An arginine stands at one edge of a largely hydrophobic sheet on the target, a C1q domain-containing protein from Didymodactylos carnosus. A helical minibinder of 79 residues was modelled against that sheet. All structures and binding effects here were computed, and only experiments could confirm them.

Target sequence: MSEKPNQEPTEPSVSFTTLKVKNKVWAKFISTISQIPGASSTYLQSNVVQHDDNTSGINSQQITNKGGRITFQQSGTYMIIVNVQVGALTGIGDLHLWFRLNGSDVSNSNVVRSLVNENDVSILLNQLAIELESGDYIELVYSTTNSRLGIITLLQVGEPTPISAAALIFRA

Starting binder: HPSSPYRLFRDLEKNMETWAEPMLDFAEENGLTVEELQQLMRMWQDAVNEAIERDPDITHDEIMEILREVMKEFLRRRQ

Computed backbone of the complex, before any changes:
């Protein structure tokens, strides 16, 4: 039942080499600031993760990063890997992290990290492999059960300050 | 905060590229469809998030081992 009836590449088979070239890092984004919902968030409320204005990667000029919208200028199949550092200024709670495509939640993309002890810090990973058309945009979205819990950096003594979020985008 | 789990991802560009390239190579070598790549990526995501939850000090090498185990399991299910 699970056998593939066509085990060879269909057409064009010449594209194996071309596909390999497309596997390079397309774009990278980071956040160097904490993003905490604040006093105006008294219950689960979605927030779009912001990344710093700079972008890197071999095709970074093909991508617009504005207000948390990452807009793709070239159609293709993309692999997107994201992480956030989860922490609270006070208390405990949960952080939900998911994707939107063109303003709509991507089904089955929500992952959750629970902080169950005061001063816990953790990492939450999410991913999306998706076919996109030119002009499509992706947002990384979070909500928390505690308005003091969010995506954080940590002030370090004697060590570099960690980034609070990162996204790597690969074109398949 | 020397036990911060974010240290795992402090070298993020290098580490994430180190994971992603084998997955993309694996997908190409095995002729995975987009749907199959989605399944592989989800299996890996779930395994890593569970491992981080259990051990916030998990290392990059441990995450690479999880990737290898996920790829073996993926092939087993694919047959």

The binder's first helix lay along target residues K28, I81, L168 and F170, while its second followed the strand from I123 to A129 and reached the arginine, R113. Each variant was compared with the working design, the best one so far.

The first variant was M16F+E36Y. Binder M16 rested on target I81 and L168, and E36 had no lasting contact. Predicted binding deteriorated. F16 leaned on target F170 instead, Y36 found no partner, and the binder shifted, losing the salt bridge from its E17 to target K28. The rigid ring may have fitted less well than a flexible methionine.

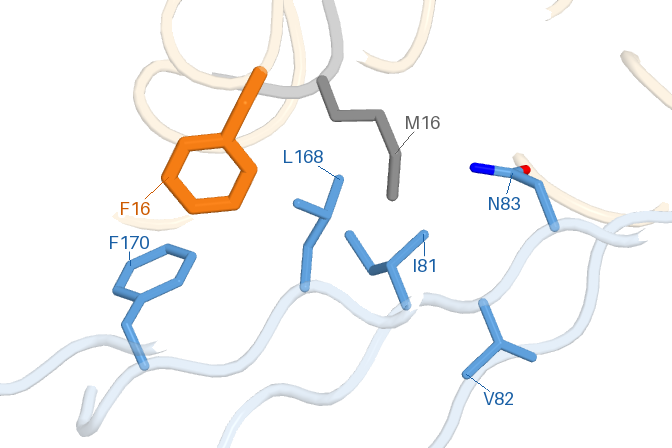
M16F near target I81, L168 and F170, with the old side chain gray, the new one orange and target residues blue. Each close-up shows one of several predicted models, with close polar atoms joined by dashes; the discussion ignores those that don't recur across predictions.

In V48N+E53F, the second helix gave up a valine that touched target L125 and a glutamate paired with target R113. The combination was predicted to be strongly unfavorable for binding. N48 only grazed the leucine, and F53 lay against the arginine without balancing its charge. Either loss could have been responsible.

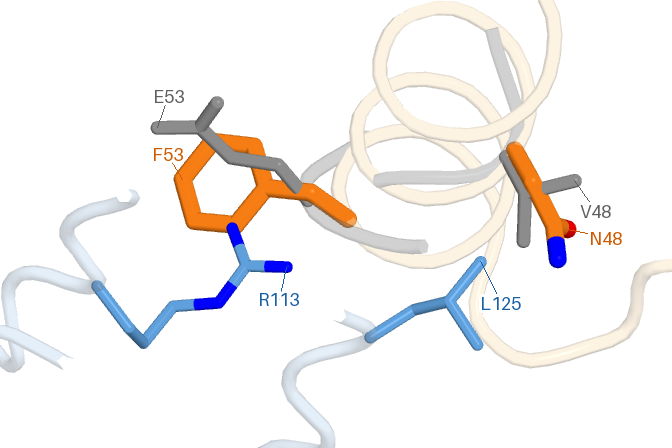
V48N+E53F beside target L125 and R113.

W44F+E53Q changed the same glutamate, along with a tryptophan that covered target I81 and L125. The binder's modelled hold was essentially unchanged. F44 made only faint contact, but Q53 hydrogen-bonded to target R113 and the backbone of S114. A neutral polar partner apparently could serve the arginine, at least in this pairing.

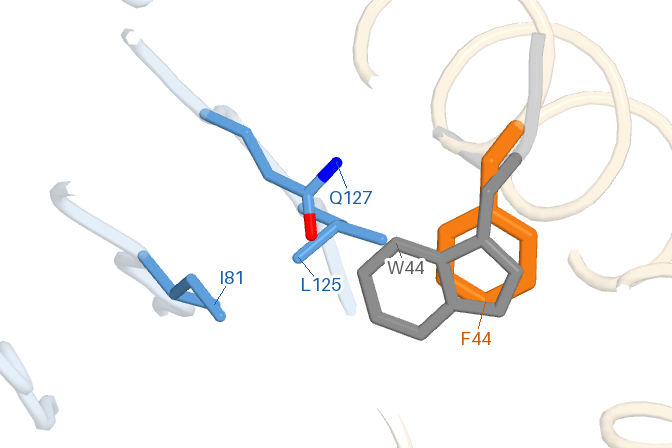
W44F with target I81, L125 and Q127.

Q45M+N49Q altered two amides in the second helix. Q45 touched target N126 and Q127 and bonded to the latter's backbone. N49 touched target L125 and bonded to its backbone, while its own backbone bonded to R113. What the pair did was reduce predicted binding. M45 lay against target I81, L125 and Q127, Q49 bonded to the backbone of I123 and L125, and the binder moved. The added hydrophobic contact seemingly did not repay the lost bonds to Q127 and R113.

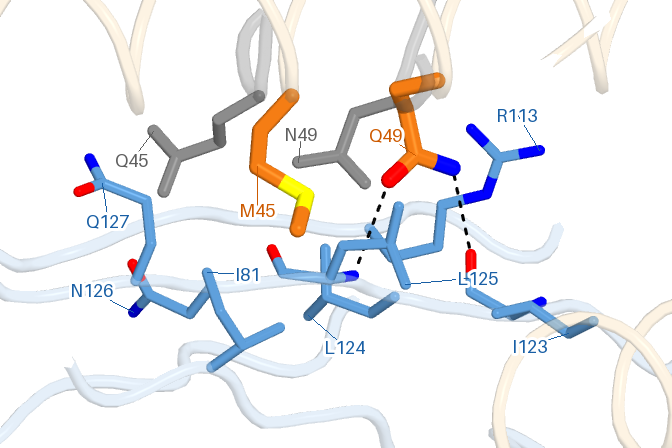
Q45M+N49Q among target I81, R113 and I123 through Q127.

Q38F replaced a binder glutamine that touched target A129 and hydrogen-bonded to its backbone. Computed binding fell sharply. The ring met target L128 and A129 but could not supply that bond, and binder W19 and W44 lost contact with target L125 and I81, respectively. Together, these losses may have outweighed the new packing.

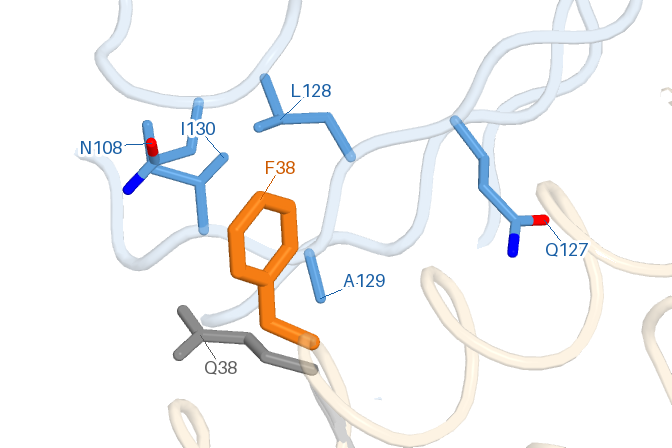
Q38F near target N108, L128 and A129.

N49A trimmed the asparagine that linked the binder to target R113 and L125. It was unfavorable for predicted binding. Alanine merely brushed R113, the binder shifted, and its Q45 switched backbone partners from target Q127 to L125. The asparagine had probably helped keep the helix aligned with the strand.

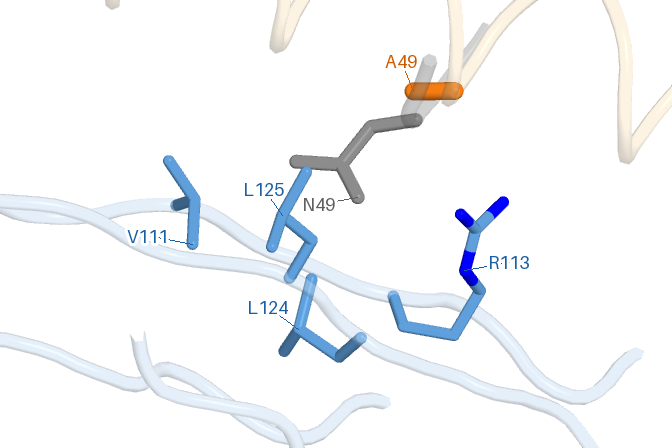
N49A facing target V111, R113, L124 and L125.

G31L+N49G removed that side chain entirely and changed a binder loop glycine that had no steady partner. The modelled hold loosened greatly. Neither new residue engaged the target, and Q45 made the same switch. Glycine tends to destabilize helices, and leucine may have strained the loop, so either could have added to the cost.

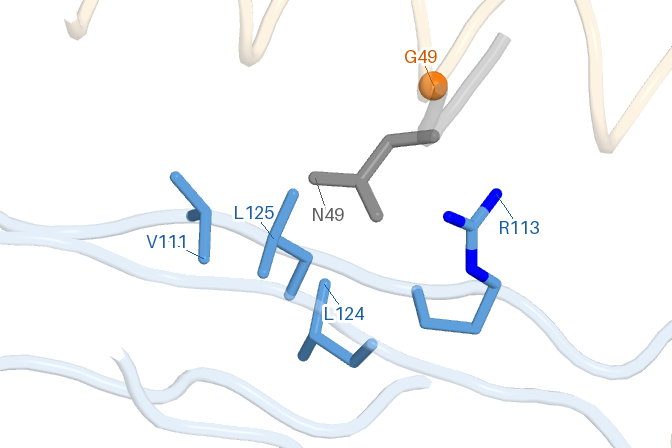
N49G opposite target R113 and L125.

M23Q swapped a first-helix methionine that scarcely reached target I81. Its effect was to boost predicted binding. Q23 hydrogen-bonded to target Q127, and as the binder resettled, the backbone of its M41 bonded to Q127 too. An underused side chain had apparently become a partner for a polar group amid hydrophobic ones. This variant became the working design.

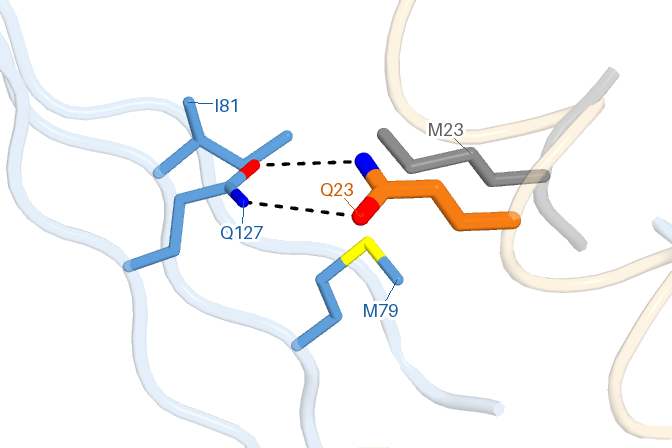
M23Q with target M79, I81 and Q127.

Q23G stripped away the side chain that now bonded to target Q127. Predicted binding deteriorated badly. G23 touched nothing consistently, and binder Q45 lost a hydrogen bond to target N126. This suggested that the glutamine's own interaction mattered, although a more flexible helix may also have hurt.

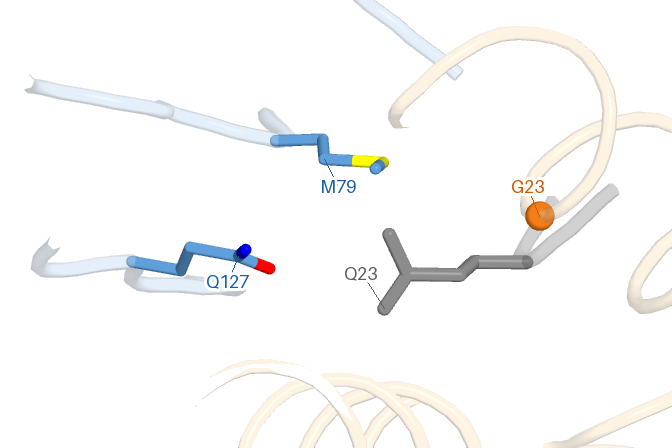
Q23G across from target M79 and Q127.

Q23N kept the amide that had met target Q127, on a side chain one carbon shorter. The swap was computed to be highly unfavorable. N23 found no stable contact and the binder slid, with its F9 leaving target I163 and S164. The position evidently needed reach as well as suitable chemistry.

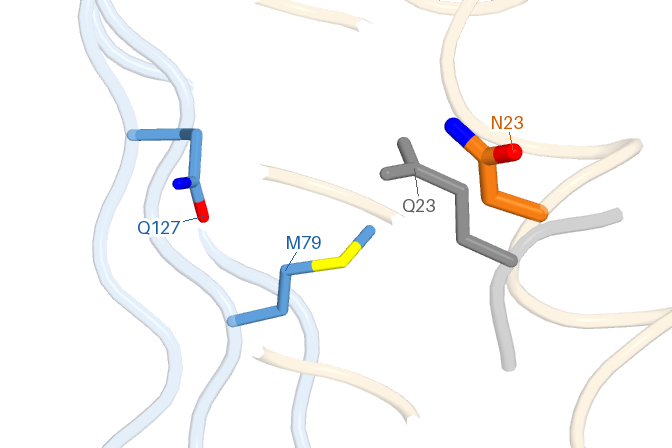
Q23N near target M79 and Q127.

Q38F+H60L came next. In the working design, binder Q38 only skimmed target L128 and A129, and H60, in the third helix, had no steady contact. The predicted hold tightened, and both swaps were carried forward. F38 settled against target L128, L60 stayed off the interface, and binder E13 and M16 gained contacts with target A166 and A167. Unlike in the earlier Q38F variant, the glutamine had no backbone bond to lose, which may explain the reversal. H60L was never tested alone, however, so the credit could not be divided.

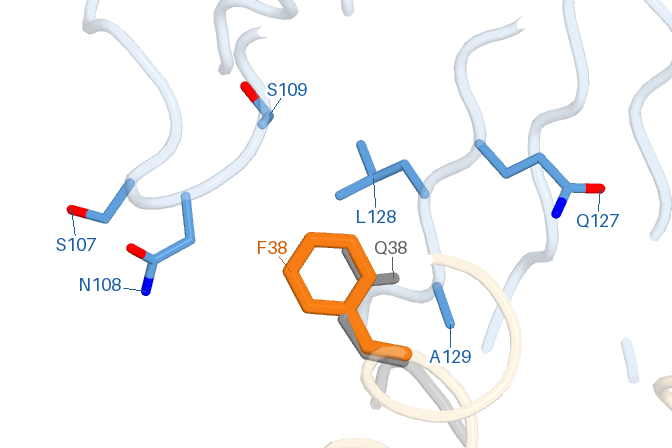
Q38F beside target S109, L128 and A129.

F9A removed a binder ring that spread across target N83 to Q85, I123, and I163 to A165. It left predicted binding about as it was. A9 retained only glancing contacts, while binder Y6 and L24 picked up target P162 and K24. The contacts did not readily explain this tolerance, a reminder that a well-surrounded residue can be dispensable.

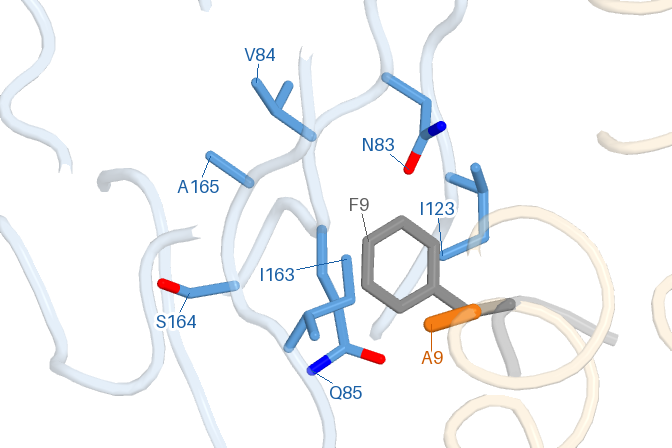
F9A among target N83, Q85, I123 and I163.

E17P replaced a first-helix glutamate lying against target L168. Modelled binding dropped steeply. P17 just grazed target F16, and binder Y6 and F9 lost contacts farther along the helix. Proline lacks the backbone hydrogen that a helix needs, so distortion was a likely cause.

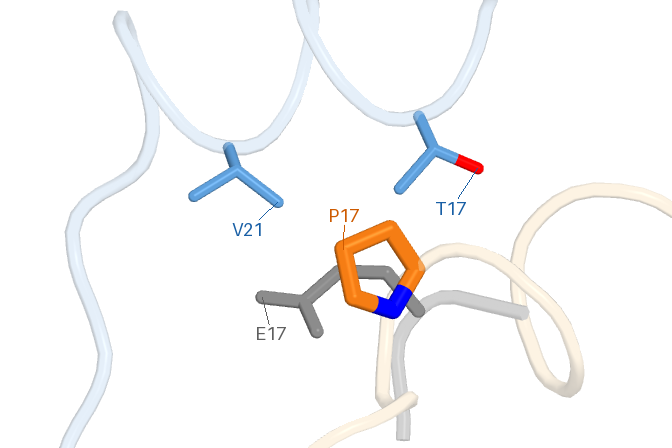
E17P near target T17 and V21, with the old binder laid onto the new pose.

N49L+I52F changed the binder's link to target R113 and L125, plus an isoleucine resting on target I123. The pair was strongly unfavorable for computed binding. L49 touched target I123 and L124, and F52 touched R113, S122 and I123, but both hydrogen bonds at position 49 disappeared. Leucine's side chain could not satisfy the strand's backbone, and the larger ring may have crowded the site.

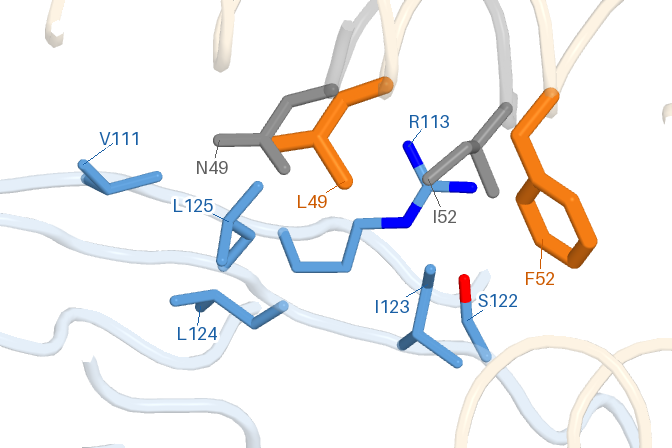
N49L+I52F against target R113 and S122 through L125.

E13I+N49H changed that asparagine again, along with a binder glutamate that formed a salt bridge with target K28 and touched I163 and A166. The predicted hold was roughly unchanged, so the working design stayed. I13 lost the salt bridge but kept a backbone bond to K28 and added contact with target N83. H49 preserved both the packing against target L125 and the bond to its backbone. No other replacement at 49 had done both, which may explain the tolerance.

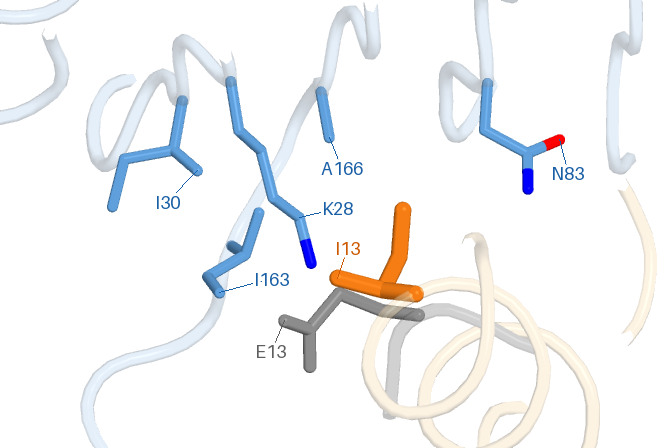
E13I with target K28, N83, I163 and A166.

The best design overall carried M23Q+Q38F+H60L. It was predicted to bind far better than the starting binder, with a confidently modelled interface.

Final binder: HPSSPYRLFRDLEKNMETWAEPQLDFAEENGLTVEELFQLMRMWQDAVNEAIERDPDITLDEIMEILREVMKEFLRRRQ

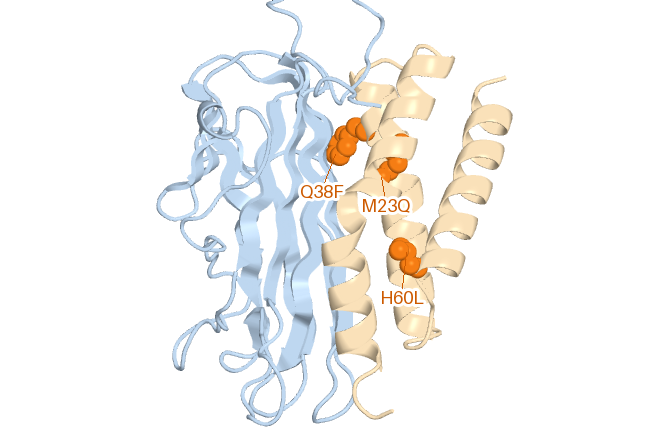
The final complex, with the target pale blue, the binder pale orange and the side chains that differ from the start as orange spheres.

Against this target, the predictions favored hydrophobic coverage anchored by well-placed hydrogen bonds. Binder position 23 needed glutamine's reach to target Q127. Position 49 did best with asparagine, or histidine in one pairing, both touching target L125 and bonding to its backbone. Q45 bonded to target N126 and Q127, and glutamate or possibly glutamine at 53 suited R113. Binder M16, L24, V34, L37, M41 and I52 supplied nonpolar contact around these bonds, though most were never varied. Phenylalanine at 38 was favored only alongside Q23 and L60, while the ring at 9 and, in paired swaps, the tryptophan at 44 and the charge at 13 appeared negotiable. The models argued against proline or glycine at the helical positions tested, shortening side chains that bonded to the target, and trading a backbone hydrogen bond for hydrophobic bulk.